Student: A leucine sits on a helix amid largely polar neighbours at this site on the target, a stress-response A/B barrel domain-containing protein from Bacteroidia.

The target sequence: MKNAPSDVLVHHVYFWLHEPDSPDAREQMQRALEELSTIETIRYAHLGVPAATESRDVVDHSYTYSLMLFFDSKEDQDSYQIDSQHLQFVEENQHLWERVIVYDSVKW

The starting nanobody: EVQLVESGGGLVQAGGSLRLSCVASGIDIEDEVMAWYRQPPGNERDWVATIYKDLTKYADSVKGRFTVSRDNAKNTLYLQMNSLEPEDTATYYCWDVFKGIWGQGTLVTVSS

Predicted complex (target, then binder):
Amino acid sequence: MKNAPSDVLVHHVYFWLHEPDSPDAREQMQRALEELSTIETIRYAHLGVPAATESRDVVDHSYTYSLMLFFDSKEDQDSYQIDSQHLQFVEENQHLWERVIVYDSVKW
Amino acid sequence: EVQLVESGGGLVQAGGSLRLSCVASGIDIEDEVMAWYRQPPGNERDWVATIYKDLTKYADSVKGRFTVSRDNAKNTLYLQMNSLEPEDTATYYCWDVFKGIWGQGTLVTVSS
Repeated sequence: MKNAPSDVLVHHVYFWLHEPDSPDAREQMQRALEELSTIETIRYAHLGVPAATESRDVVDHSYTYSLMLFFDSKEDQDSYQIDSQHLQFVEENQHLWERVIVYDSVKW
Repeated sequence: EVQLVESGGGLVQAGGSLRLSCVASGIDIEDEVMAWYRQPPGNERDWVATIYKDLTKYADSVKGRFTVSRDNAKNTLYLQMNSLEPEDTATYYCWDVFKGIWGQGTLVTVSS
């Protein structure tokens, strides 16, 4: 059971847009997330919307977009945070969302 | 209230140096992603430099001439600008990236 911890870091971000039904806001946000996912330190990206699963008390379908990024290490995530493409993403699109939640996790 | 206040701008001759300061209040900048941007007259705002922990990054146009740093005890971000050129003329802004807070800007004018 005891091995060195996995270096893989999962960076999972949920966005709530100010205007989640606006076609223009959604188009801009989707293009921005696609461009963001091209940053070289990202090993894998999943870009999503709430799935049409059952509405149970523990299921939160209220977010607009889900961004899940895999990094090979904490160092790669730190580099992503300072990447100019990431700063450009925030500068150009921050006005679109009213709420953001981040869950960072590693393998136990 | 969270505020970022830039200072240190002014008129300087080409080849000269300036140090800009950005004093933060209402937040602690120690673990923030902080950036400098500049807006040349009549142009869009351009990224200049970013600092996070021990990591720094610079736009190609300023590499080797500008240095970003911070003093956590003074809650202050700095931009040391050396070998200034007329093309560096701009209003310089500091930005707390994830909190979305901009300073008011400080004008730097580089004369030839």

Tutor: Every structure and outcome here is computed, not measured in a laboratory. Numbering runs sequentially along each chain, without an antibody scheme, and residues are the binder's unless marked as the target's.

Student: Ile29, in CDR1, has no stable target contact. True or false: leucine in its place would boost affinity.

Tutor: False; predicted affinity stays about level. Leucine makes no lasting contact either, and the starting design stays.

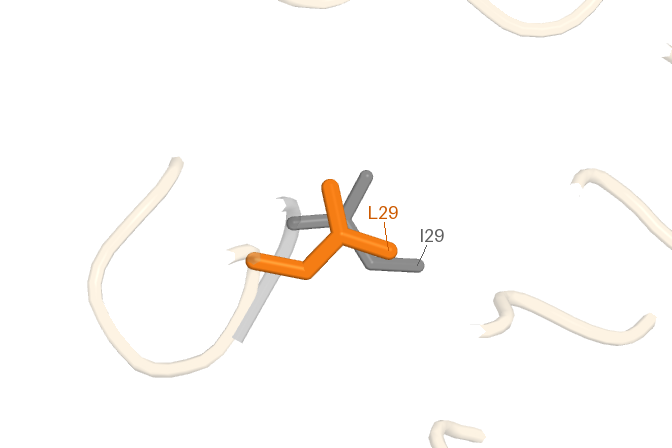
Leucine (orange) in place of Ile29 (gray), with no target residue (blue elsewhere) close enough to draw. In every panel, a dashed line is a polar contact in that particular model; the discussion ignores those that don't recur across predictions.

Student: Next come leucine in place of Ile29, arginine in place of Lys57 and tyrosine in place of Phe98. Lys57, in CDR2, touches target Ile82 and salt-bridges target Asp83; Phe98, in CDR3, meets target Gln81, His86 and Val90. Does this raise, lower or preserve binding?

Tutor: It raises predicted binding, and all three changes carry forward. Arg57 keeps target Ile82 but loses the salt bridge. Tyr98 leaves target Val90 but hydrogen-bonds to target Gln81 and His86, with a backbone hydrogen bond to target Gln94. Its hydroxyl plausibly suits these polar neighbours, though this variant cannot isolate the cause.

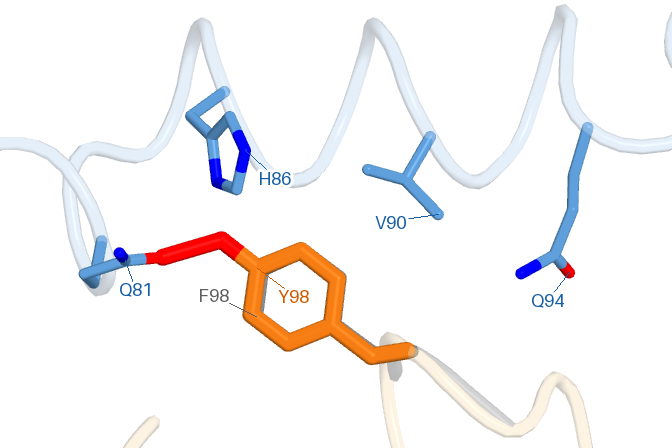
Tyrosine in place of Phe98, with target Gln81, His86, Val90 and Gln94.

Student: Thr50 touches target Ile82 and Leu87, Lys53 salt-bridges target Asp78, and Trp95 meets target Val90 and Glu91. With valine, aspartate and valine in their respective places, would binding suffer?

Tutor: Yes, predicted binding suffers greatly, and no reliable arrangement emerges. Aspartate may repel target Asp78, and losing tryptophan removes a broad surface, but the blame cannot be divided.

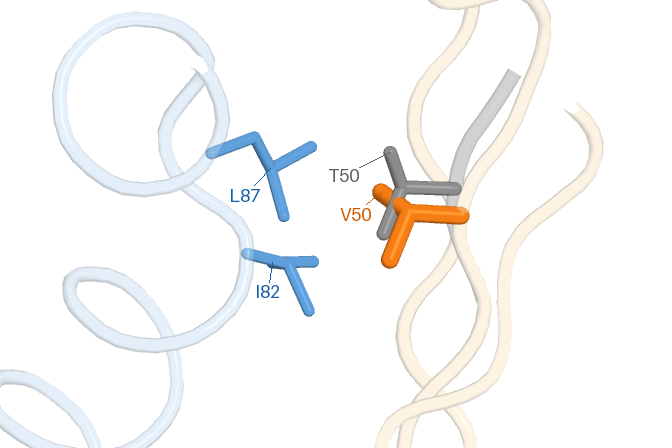
Valine in place of Thr50, with target Ile82 and Leu87.

Student: Tyr98 hydrogen-bonds to target Gln81 and His86. Is binding preserved, improved or reduced with tryptophan in its place?

Tutor: Reduced, in the prediction, and the binder's placement becomes uncertain. The larger ring, lacking a hydroxyl, may fit poorly.

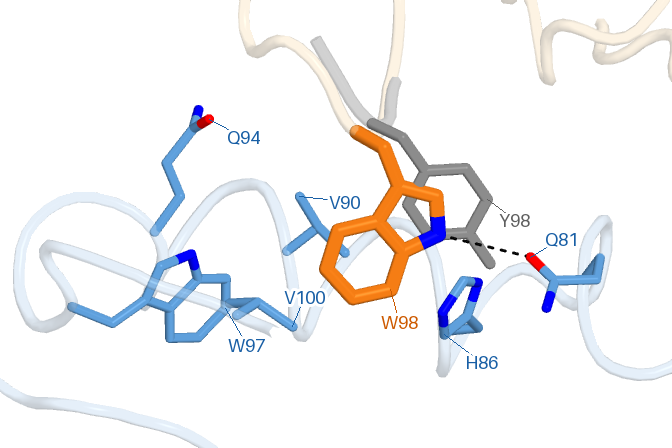
Tryptophan in place of Tyr98, with target residues including Gln81, His86 and Val90.

Student: Is isoleucine in place of Thr50, against target Ile82 and Leu87, bad news for binding?

Tutor: No, predicted binding rises sharply, making this the best design so far. Isoleucine meets the same hydrophobic pair, probably matching it better than polar threonine. Nearby, Trp47 shifts from target Ser84 to Leu87, while Arg57 gains target Ser84 and a hydrogen bond to target Ile82's backbone. Tyr52 and Leu55 lose touch with target Ile82.

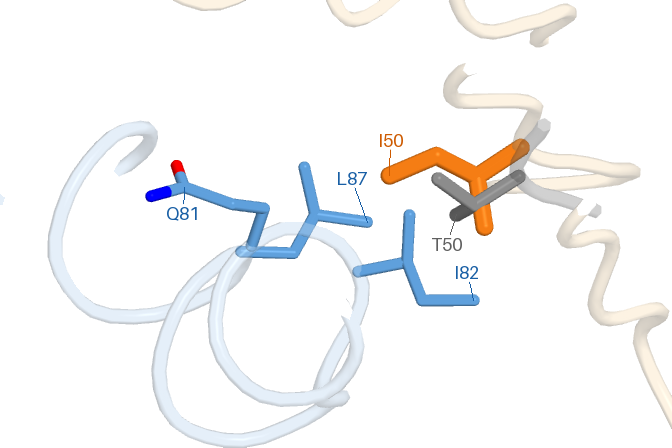
Isoleucine in place of Thr50, with target Gln81, Ile82 and Leu87.

Student: Lys99, in CDR3, only grazes target Gln94. Does arginine in its place weaken the hold?

Tutor: No, the modelled hold is essentially unaffected. Arginine is equally peripheral, and lysine stays.

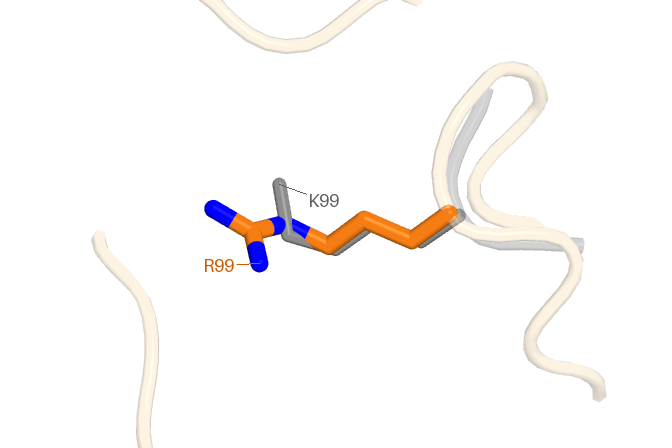
Arginine in place of Lys99, with no target residue close enough to draw.

Student: Gly100 also just brushes target Gln94. True or false: phenylalanine in its place would boost affinity.

Tutor: False; predicted affinity goes down. The ring reaches target Val90, Gln94 and Trp97, but binder Val97 and Tyr98 lose their backbone hydrogen bonds to target Gln94. Glycine may permit the loop shape those bonds need.

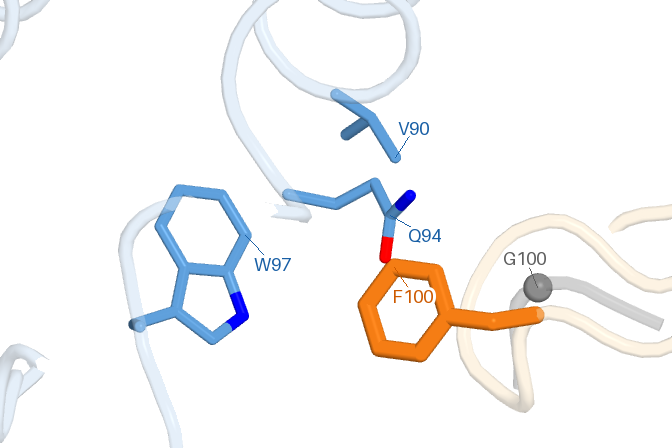
Phenylalanine in place of Gly100, with target Val90, Gln94 and Trp97.

Student: Asp31, in CDR1, has no lasting target contact. Does leucine in its place raise, lower or preserve binding?

Tutor: It raises predicted binding, and Leu31 joins the best design so far. It has no stable partner either, so the contacts do not explain the gain.

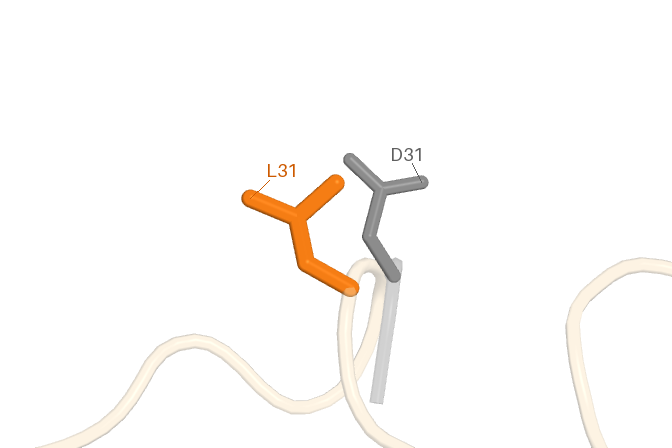
Leucine in place of Asp31, with no target residue close enough to draw.

Student: Tyr52, in CDR2, rests against target Asp78 and Gln81. With aspartate in its place, would binding suffer?

Tutor: Yes, predicted binding suffers badly. Aspartate only skims target Gln81 and Ile82, and Lys53 loses its salt bridge to target Asp78. Lost ring packing and charge repulsion probably both contribute.

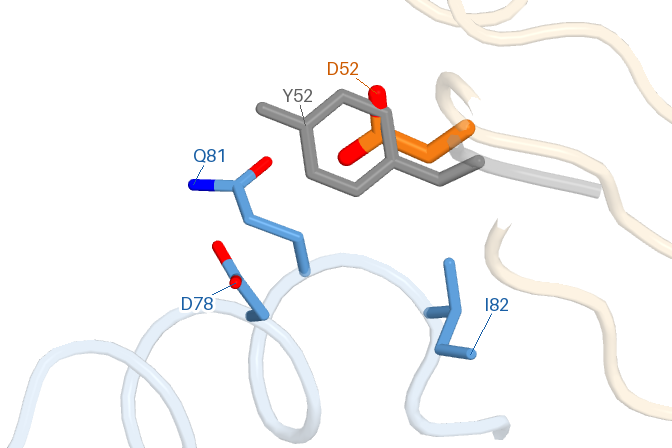
Aspartate in place of Tyr52, with target Asp78, Gln81 and Ile82.

Student: Trp95, in CDR3, now lies against target Leu87 and Glu91. Is binding preserved, improved or reduced with phenylalanine in its place?

Tutor: Greatly reduced, as modelled. Phenylalanine loses those contacts and merely grazes target Gln94, suggesting the smaller ring cannot span the gap.

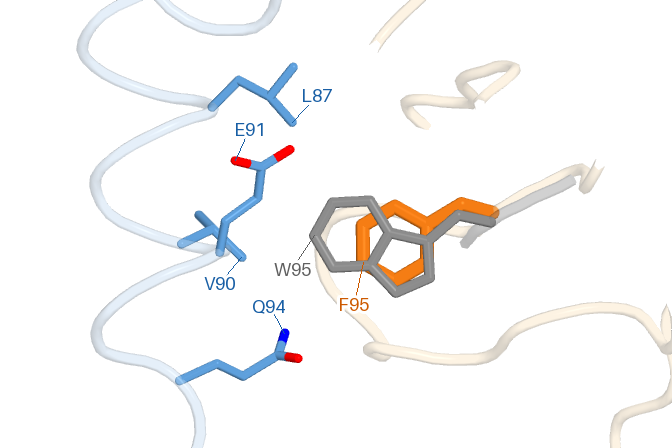
Phenylalanine in place of Trp95, with target Leu87, Val90, Glu91 and Gln94.

Student: Arg57 touches target Ile82 and Ser84, hydrogen-bonding to the former's backbone. Is lysine in its place bad news?

Tutor: Yes, predicted binding suffers. Lysine retains only the packing against target Ile82. Positive charge alone seems insufficient without arginine's broad hydrogen-bonding tip.

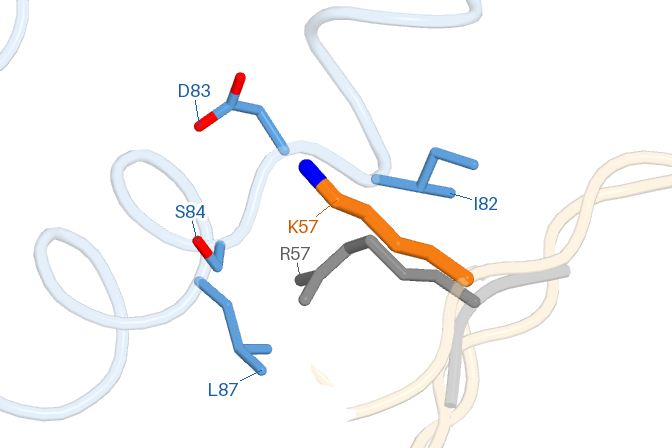
Lysine in place of Arg57, with target Ile82, Asp83, Ser84 and Leu87.

Student: Does alanine in place of Tyr52, which contacts target Asp78 and Gln81, loosen the hold?

Tutor: Yes, the predicted hold is much weaker, with no dependable placement. Alanine adds no charge, so losing the tyrosine side chain appears costly in itself.

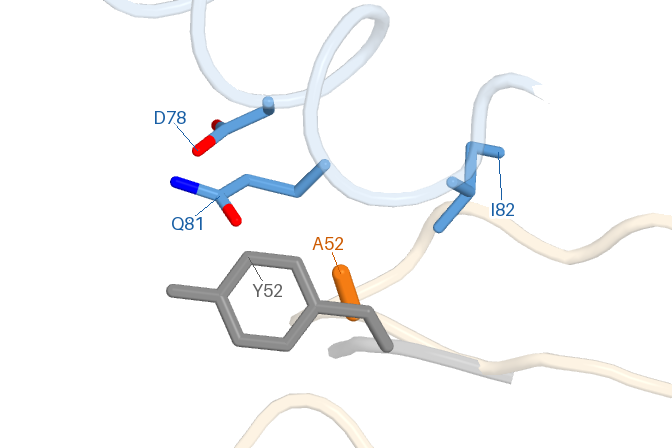
Alanine in place of Tyr52, with target Asp78, Gln81 and Ile82.

Student: True or false: leucine in place of Arg57, against target Ile82 and Ser84, would boost affinity.

Tutor: False; predicted affinity falls steeply. Leucine touches the same residues, but its side chain cannot hydrogen-bond to the target backbone. Lysine also lacks that bond, which suggests it matters.

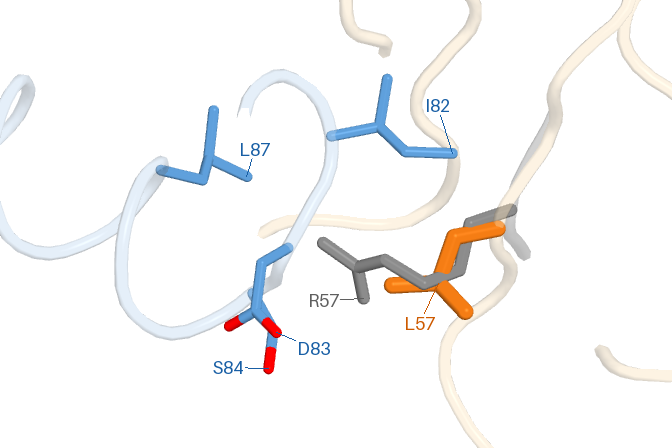
Leucine in place of Arg57, with target Ile82, Asp83, Ser84 and Leu87.

Student: Ile51 scarcely reaches target Ile82. Does methionine in its place raise, lower or preserve binding?

Tutor: It roughly preserves predicted binding. Methionine's contact is just as marginal, and isoleucine stays.

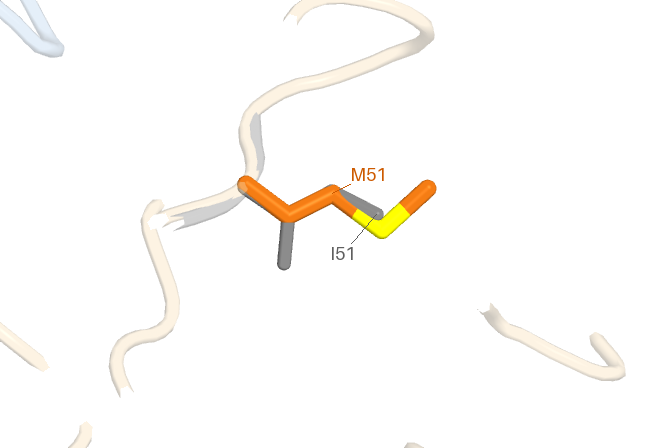
Methionine in place of Ile51, with no target residue close enough to draw.

Student: With valine in place of Tyr52, against target Asp78 and Gln81, would binding suffer?

Tutor: Yes, heavily, in the prediction. Valine touches target Asp78 and Ile82, leaving target Gln81 to Val33. Ile50 loses target Leu87, and Tyr98 loses its backbone bond to target Gln94, so the shorter side chain may shift how the binder sits.

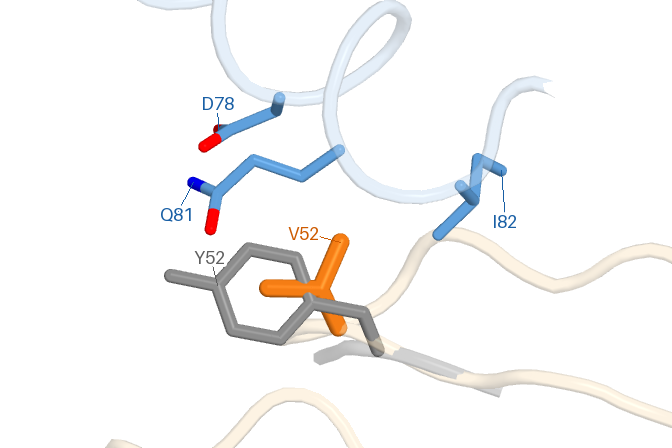
Valine in place of Tyr52, with target Asp78, Gln81 and Ile82.

Student: Leu55, in CDR2, leans on target Asp78. Is binding preserved, improved or reduced with isoleucine in its place?

Tutor: Predicted binding is sharply reduced. Isoleucine keeps target Asp78 and adds target Ile82, so the contacts leave this unexplained.

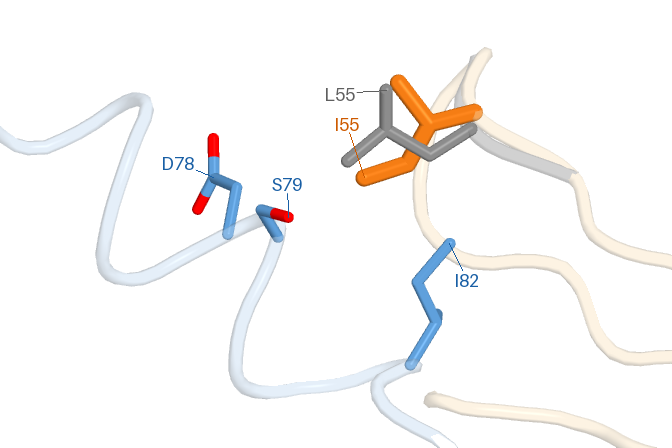
Isoleucine in place of Leu55, with target Asp78, Ser79 and Ile82.

Student: Val33 grazes target Gln81 and Ile82, Tyr52 meets target Asp78 and Gln81, and Gly100 brushes target Gln94. Are isoleucine, leucine and leucine in their respective places bad news?

Tutor: Yes, predicted binding suffers greatly. Ile33 meets target Gln81, Leu52 target Asp78 and Ile82, and Leu100 target Gln94, but Arg57 loses its bond to the target backbone. Earlier variants cast suspicion on replacing Tyr52 and Gly100, though neither is isolated here.

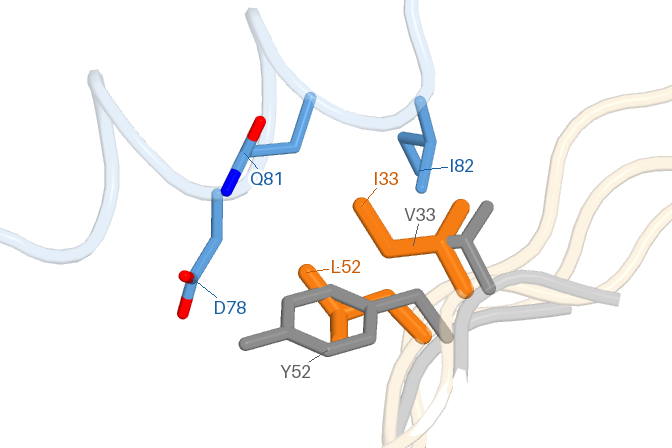
Leucine in place of Tyr52 and isoleucine in place of Val33, with target Asp78, Gln81 and Ile82.

Student: Val97 nestles against target Leu87 and Val90, with a backbone hydrogen bond to target Gln94. Does threonine in its place weaken the hold?

Tutor: Yes, the computed hold is reduced. The backbone bond survives but the packing goes, probably because a hydroxyl suits this hydrophobic patch less than a methyl does.

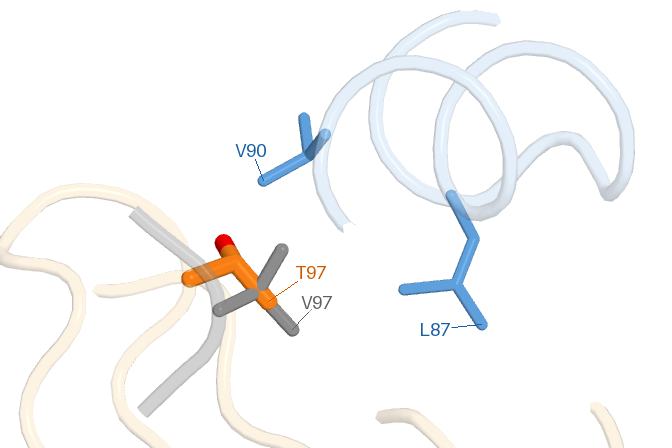
Threonine in place of Val97, with target Leu87 and Val90.

Student: Which design is best overall?

Tutor: The one carrying Leu29, Leu31, Ile50, Arg57 and Tyr98. It has a confidently modelled interface and is predicted to bind far better than the start.

Its sequence: EVQLVESGGGLVQAGGSLRLSCVASGIDLELEVMAWYRQPPGNERDWVAIIYKDLTRYADSVKGRFTVSRDNAKNTLYLQMNSLEPEDTATYYCWDVYKGIWGQGTLVTVSS

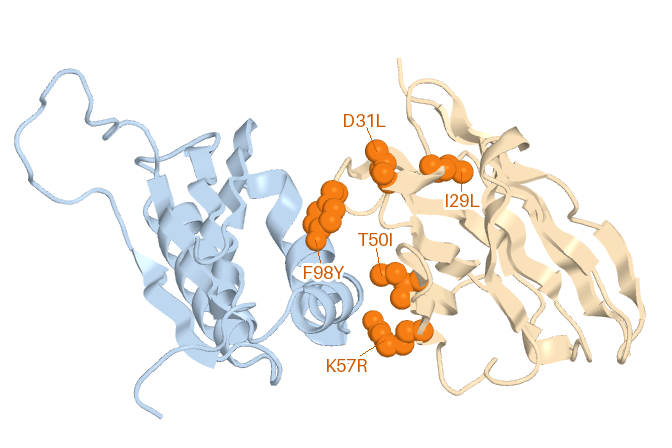
The final complex, with target pale blue, binder pale orange and changed side chains as orange spheres.

Student: What does this target want from a binder?

Tutor: The predictions favor hydrophobic cover over target Ile82, Leu87 and Val90, supplied by aliphatic Ile50 and Val97 and the large rings of Trp95 and framework Trp47. Around that patch they favor polar partners: Tyr98 for target Gln81 and His86, Arg57 for target Ile82's backbone, and CDR3 backbone bonds to target Gln94. Lys53 pairs with target Asp78 and framework Tyr37 with target Glu91, though neither is tested alone. Tyr52's ring and Leu55 are preferred beside target Asp78, and Leu31 helps for unclear reasons.

They disfavor shrinking Tyr52 or Trp95, enlarging Tyr98 or Gly100, making Val97 polar, and trading Arg57 for lysine or leucine. Extra contacts alone do not ensure better predicted binding, especially when hydrogen bonds are lost in exchange.